Side-chain changes in a nanobody against a MarR family regulator

The starting design was a 118-residue nanobody directed at a MarR family winged helix-turn-helix transcriptional regulator from Neptunomonas. All structures and binding effects described here were computed estimates, which experiments would need to confirm.

Target sequence: MNIDECIFFSLNSTARKASKFWKQSVSELGVTGVQGLVLHALLEEDQITSVQLGKRVQLDSATMTGVLDRLEQSDLIRRMADIQDRRAVQITLTAAGKEVTEKLQHRLVEANQNYTRNLNDQELKTLKDLLAKL

Starting design: QVQLVESGGGLVQAGGSLRLSCVVSGSIDDVDEMGWYRQAPGKQRELVAAIDDDDRTTYVDSVKGRFTISKDNAKKTVYLQMNSLKPEDTADYFCNLLEFPPQFYSVWGQGTQVTVSS

Computed backbone of the complex, before any changes:
């Protein structure tokens, strides 16, 4: 079996290419890859706890807290007391955070179209379906 | 697999300086963020300083102006220069590395103890 025939090599190579594209896209907006992922998650579901957010982005508690500290220092998020449990802390986007994240959303639409430009819509759907079977 | 080894901790008098080093074994091509955290007895681990691939730095307010994070990619090493040390800086210091991709992995070192005596 040639290395080009090995599915493990193909998947890992493709994943690295996609990740470089993502990292470059978020870096142009002045955020790291993990910061971009957190901001995107908050745009989809704002005002969730740090624990819930950590589970969604698959980060341990200490790392998640550190990433949130960096985002808060950049004024992209803020921590708020939970209305139903004042001891719980919820995470929300600031106005600046929403602006950066909306720019990221537009950049990601463009990036997705360019990255998949050699696939038509049916091929892309088929690819996603096949990847889900693995 | 990436491993982190910290060094440079010890006992120092208040007002003194220490330089912590964190050597990364393995590839650093996919590093998203690196940083130093600390944990005092009975407290949660907290961010001290972080640096990303574009050399953007972040510091917690309590160390700003006193501590400097830097990296040397050729040596695969992250440094924390700690000046004007205070007794409240006493803690275990941990190096952290965040890999990106294909998913984020948080990697921790074993830690190095810093004790600042008055």

Residues were numbered sequentially along each chain, without an antibody numbering scheme. In the starting model, CDR1 lay against target T32, G33 and V34, while CDR2 reached target K23 and R70. CDR3 extended from target S19 and W22 across V34 to T63, and framework residues covered target A62 and G66. Each step was compared with the reference, the best design up to that point.

1. The L98S variant's predicted affinity for the target decreased sharply. In CDR3, L98 had packed against target V34 and T63, whereas the serine variant could not be placed reliably. A small polar side chain probably left this largely nonpolar patch unfilled.

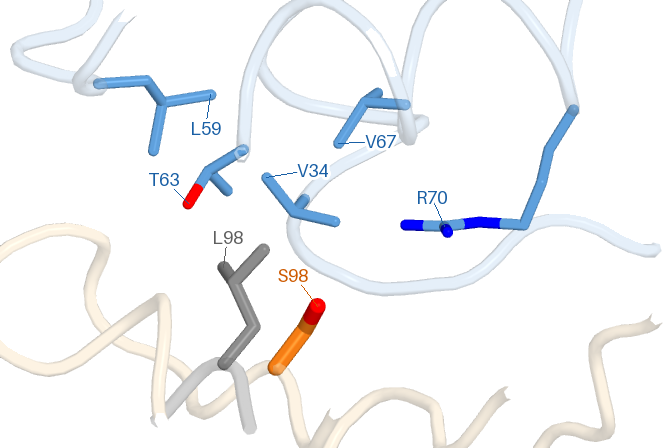
L98S beside target V34, L59 and T63, with the old side chain gray, the new one orange and target residues blue. In every panel, a dashed line is a polar contact in that particular model; the text counts only contacts that most of the models share.

2. Computed against the reference, L98I was positive for binding and was carried forward. Isoleucine kept the packing on target V34 and T63, and binder N96 gained a hydrogen bond to T63. Since the size was unchanged, the different branching presumably fitted better.

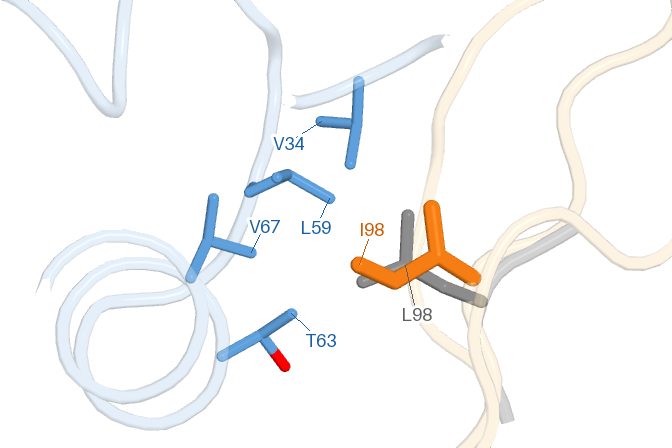
L98I with target V34, L59, T63 and V67.

3. Under I98V and S106K, the interface was predicted to become much weaker. Valine retained target V34 but lost T63. Nearby in CDR3, lysine gave up the serine's hydrogen bonds to target D60 and T63 and only grazed D60. Either change could have loosened the grip around T63.

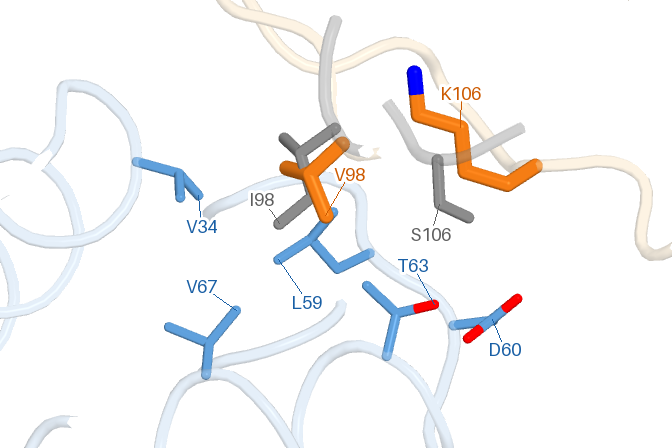
I98V and S106K near target V34, D60 and T63.

4. In predicted binding, the variant with D32T, A50S and S106Y was severely impaired. No dependable pose emerged. Binder D32 had hydrogen-bonded to the backbone of target G33 and V34, A50 had touched target R70, and S106 had bonded to target D60 and T63. Which change mattered most remained unclear.

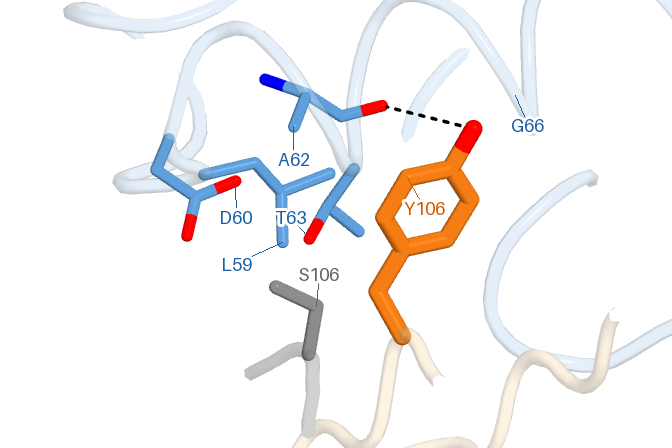
S106Y among target L59, D60, A62 and T63.

5. With F104T and S106I, predicted affinity was roughly maintained, so the reference stayed. Position 104 in CDR3 exchanged packing on target G33, V34 and L37 for contact with Q58 and L59 and a hydrogen bond to the V57 backbone. Isoleucine lay against target L59, D60 and T63, perhaps compensating for the serine's lost hydrogen bonds.

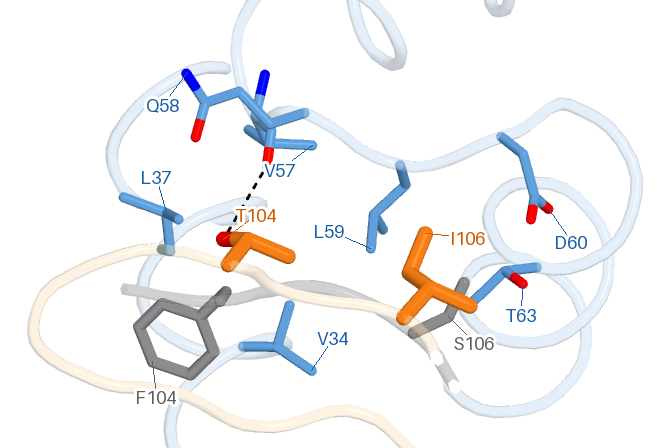
F104T and S106I with target V34, L37, V57, L59 and T63.

6. The CDR2 changes A50F, D54V and Y59R were computed to be negative for binding. Phenylalanine still met target R70, and position 54 remained marginal to target S27, but position 59 lost its backbone hydrogen bond to target Q73. Binder N96 also lost its bond to target T63, suggesting a wider shift.

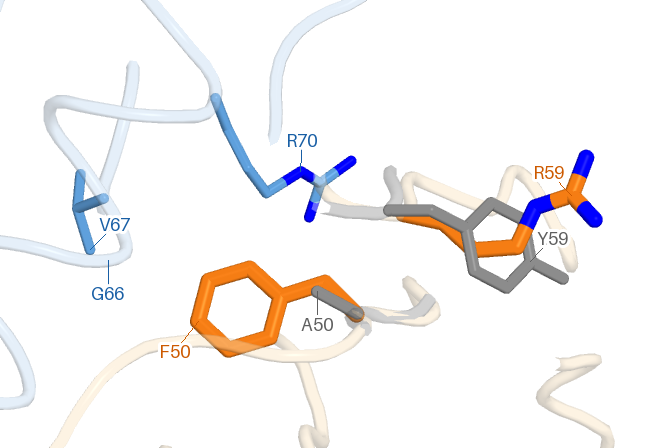
A50F and Y59R near target G66, V67 and R70.

7. Under D53W, P101S and Q103S, the modelled interface became neither stronger nor weaker, and the reference stood. Tryptophan traded a salt bridge with target K23 for packing on target S27, while the CDR3 positions had little contact before or after. That salt bridge therefore seemed replaceable.

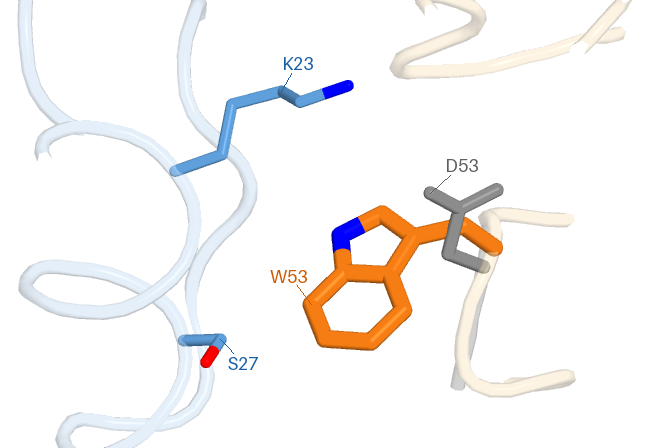
D53W beside target K23 and S27.

8. Predicted binding was greatly impaired by D32L with Y105L. Leucine 32 rested on target K23 and G33 but could not reproduce the aspartate's hydrogen bonds to the target backbone. Binder Y105 had only brushed target L59, making the CDR1 change the likelier cause.

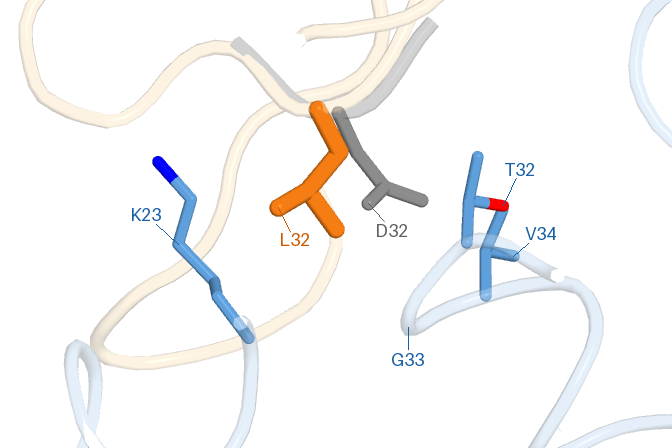
D32L with target K23, T32, G33 and V34.

9. The predicted affinity of the T57I, P101G and S106A variant increased, and it became the reference. Binder I57 came just within reach of target R70, and G101 formed a backbone hydrogen bond to target S19, possibly through added flexibility. Alanine kept the packing on target T63 without the serine's hydrogen bonds. No change could be credited alone.

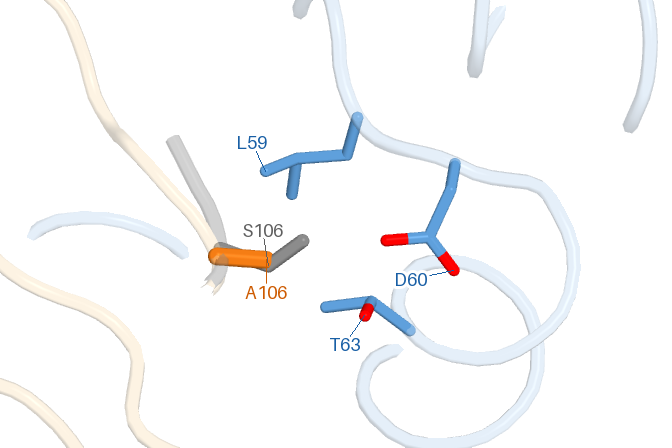
S106A beside target L59, D60 and T63.

10. Relative to this reference, D52N, I57L and Y59F were computed to be negative for binding. Neutral asparagine still touched target T32 but lost the salt bridge to target R70, and leucine made no lasting contact. Backbone hydrogen bonds from binder positions 56 and 59 to target R70 and Q73, respectively, also disappeared.

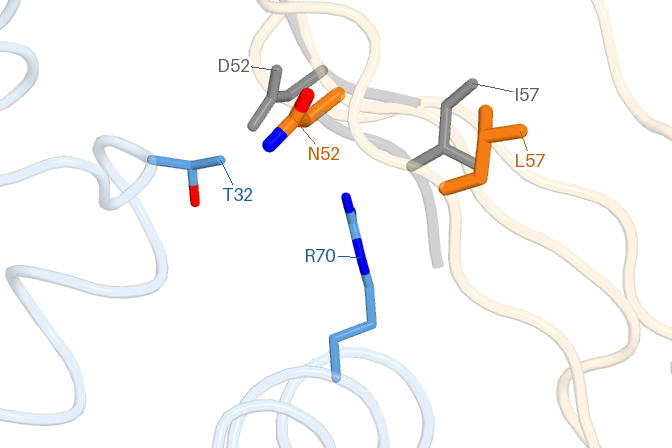
D52N and I57L near target T32 and R70.

11. Under E33R and F100Y, the interface was predicted to weaken. Binder E33 had hydrogen-bonded to target T32 and Q35 and paired with R70. Arginine bonded to the target G66 backbone instead, but brought a positive charge beside R70. That likely repulsion may have outweighed the tyrosine's new hydrogen bond to target W22.

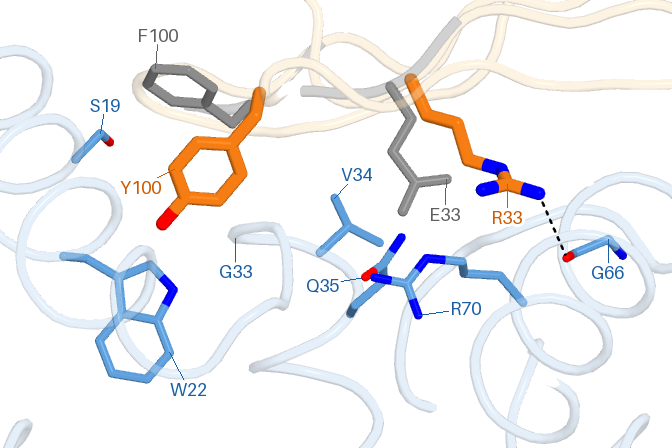
F100Y and E33R with target W22, Q35, G66 and R70.

12. In predicted binding, the Y105D variant was essentially unchanged and was not adopted. Tyrosine had scarcely reached target L59, and aspartate found no steady partner. Binder D30 lost its salt bridge to target R16 at no evident cost.

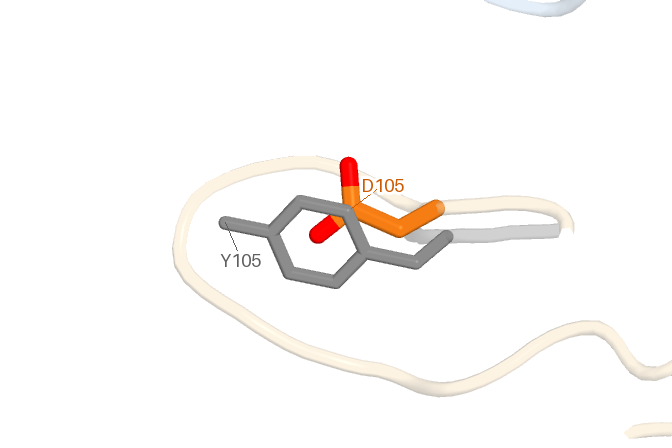
Y105D, with no target residue close enough to be drawn.

13. Predicted affinity decreased with E33S, F100P and F104Q. Serine lacked the glutamate's salt bridge to target R70, and proline gave up the ring's packing on target S19, K20 and K23. Glutamine still met target V34 and L37, so the other changes seemed more likely to be responsible.

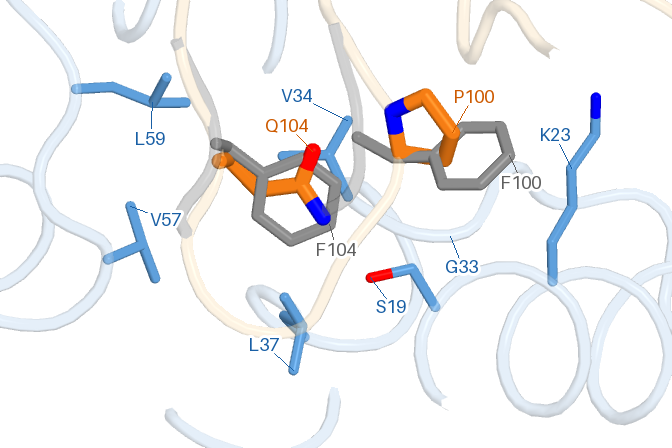
F104Q and F100P with target S19, K23, V34 and L37.

14. The computed outcome of P102Q with F104N was flat for binding, leaving the reference in place. Glutamine lost the proline's contact with target A15, and asparagine made no sustained contact. Binder F100 moved onto target V34, perhaps covering for the missing ring.

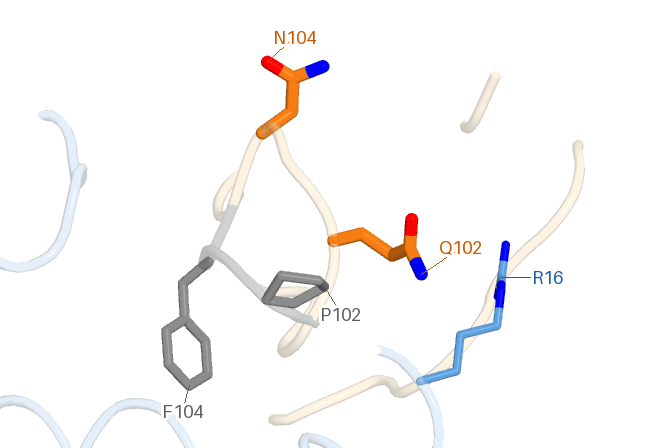
F104N and P102Q near target R16, with the old binder laid onto the new pose.

15. Under F104L and Y105L, the interface was predicted to strengthen, and both changes were kept. Leucine 104 packed against target V34, V57 and L59, while binder F100 gained V34 and L37. Position 105 had no steady contact, and binder G101 lost its bond to target S19. A better shared fit over this hydrophobic surface was the probable explanation.

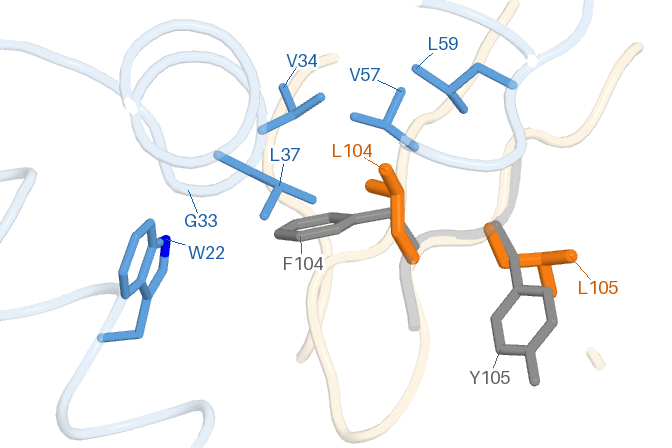
F104L and Y105L with target V34, L37, V57 and L59.

16. Predicted binding was strongly impaired in the D30E, D52L and L104I variant. Glutamate gained packing on target K23, and isoleucine exchanged target V57 for L37. Leucine 52 could not form the salt bridge to target R70, echoing step 10, although neither step isolated that loss.

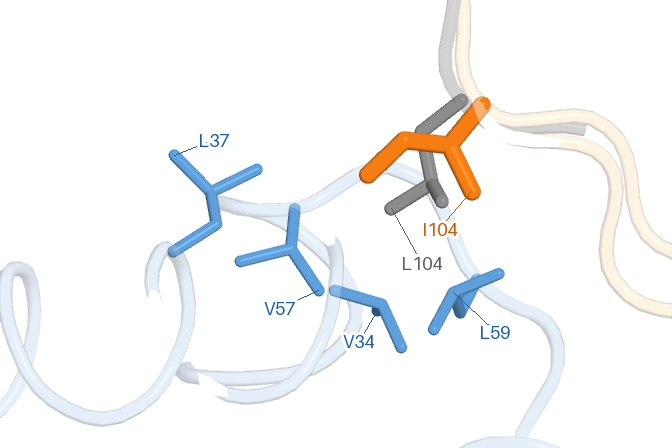
L104I among target V34, L37, V57 and L59.

17. The predicted affinity of the D32A and I98P variant fell steeply. It had no reliable pose. Alanine removed the carboxylate that had bonded to the backbone of target G33 and V34, and proline replaced the side chain spanning target V34 and T63. Either might have sufficed.

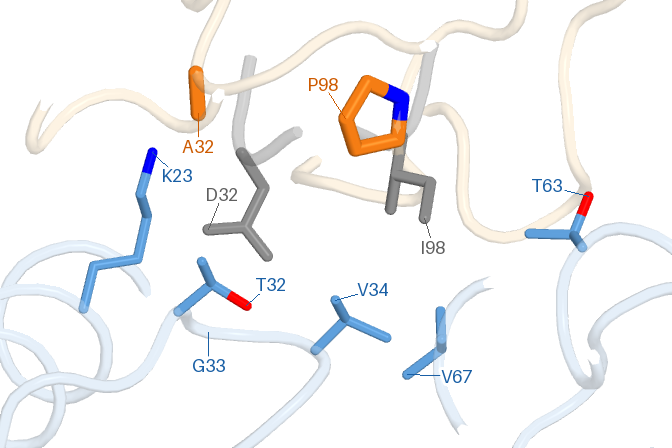
D32A and I98P near target G33, V34 and T63, with the variant laid onto the earlier design's pose.

The best design overall came from step 15 and carried T57I, L98I, P101G, F104L, Y105L and S106A. Its interface was modelled with confidence, and it was predicted to bind far better than the starting design.

Final design: QVQLVESGGGLVQAGGSLRLSCVVSGSIDDVDEMGWYRQAPGKQRELVAAIDDDDRITYVDSVKGRFTISKDNAKKTVYLQMNSLKPEDTADYFCNLIEFGPQLLAVWGQGTQVTVSS

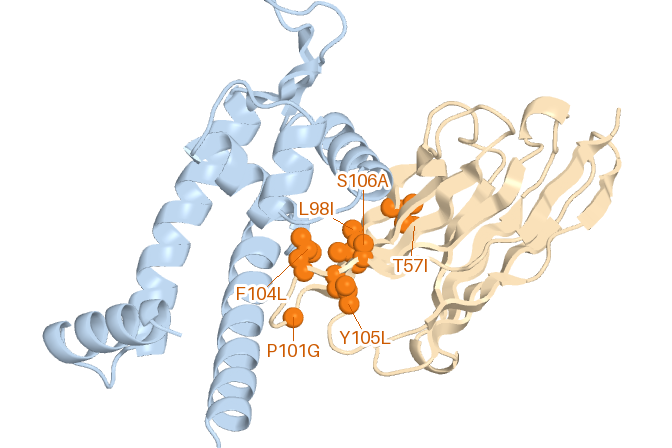
The final complex, with the target pale blue, the binder pale orange and side chains that differ from the start as orange spheres.

The predictions favored a hydrophobic CDR3, with isoleucine at 98 spanning target V34 and T63, phenylalanine at 100 reaching from target S19 to L37, and leucine at 104 against target V34, V57 and L59. Position 104 also tolerated polar residues in some combinations. Alanine suited position 106, whereas lysine and tyrosine appeared only in much poorer variants, and position 105 accepted varied chemistry.

The predictions also favored acidic anchors: binder D32 against the backbone of target G33 and V34, and binder E33 and D52 beside target R70. Every variant replacing one of these fared worse, though always with other changes present. The salt bridges of binder D30 and D53 seemed dispensable. On this evidence, the changes to avoid were shrinking the side chain at 98, removing the acidic anchors and placing a positive charge against target R70.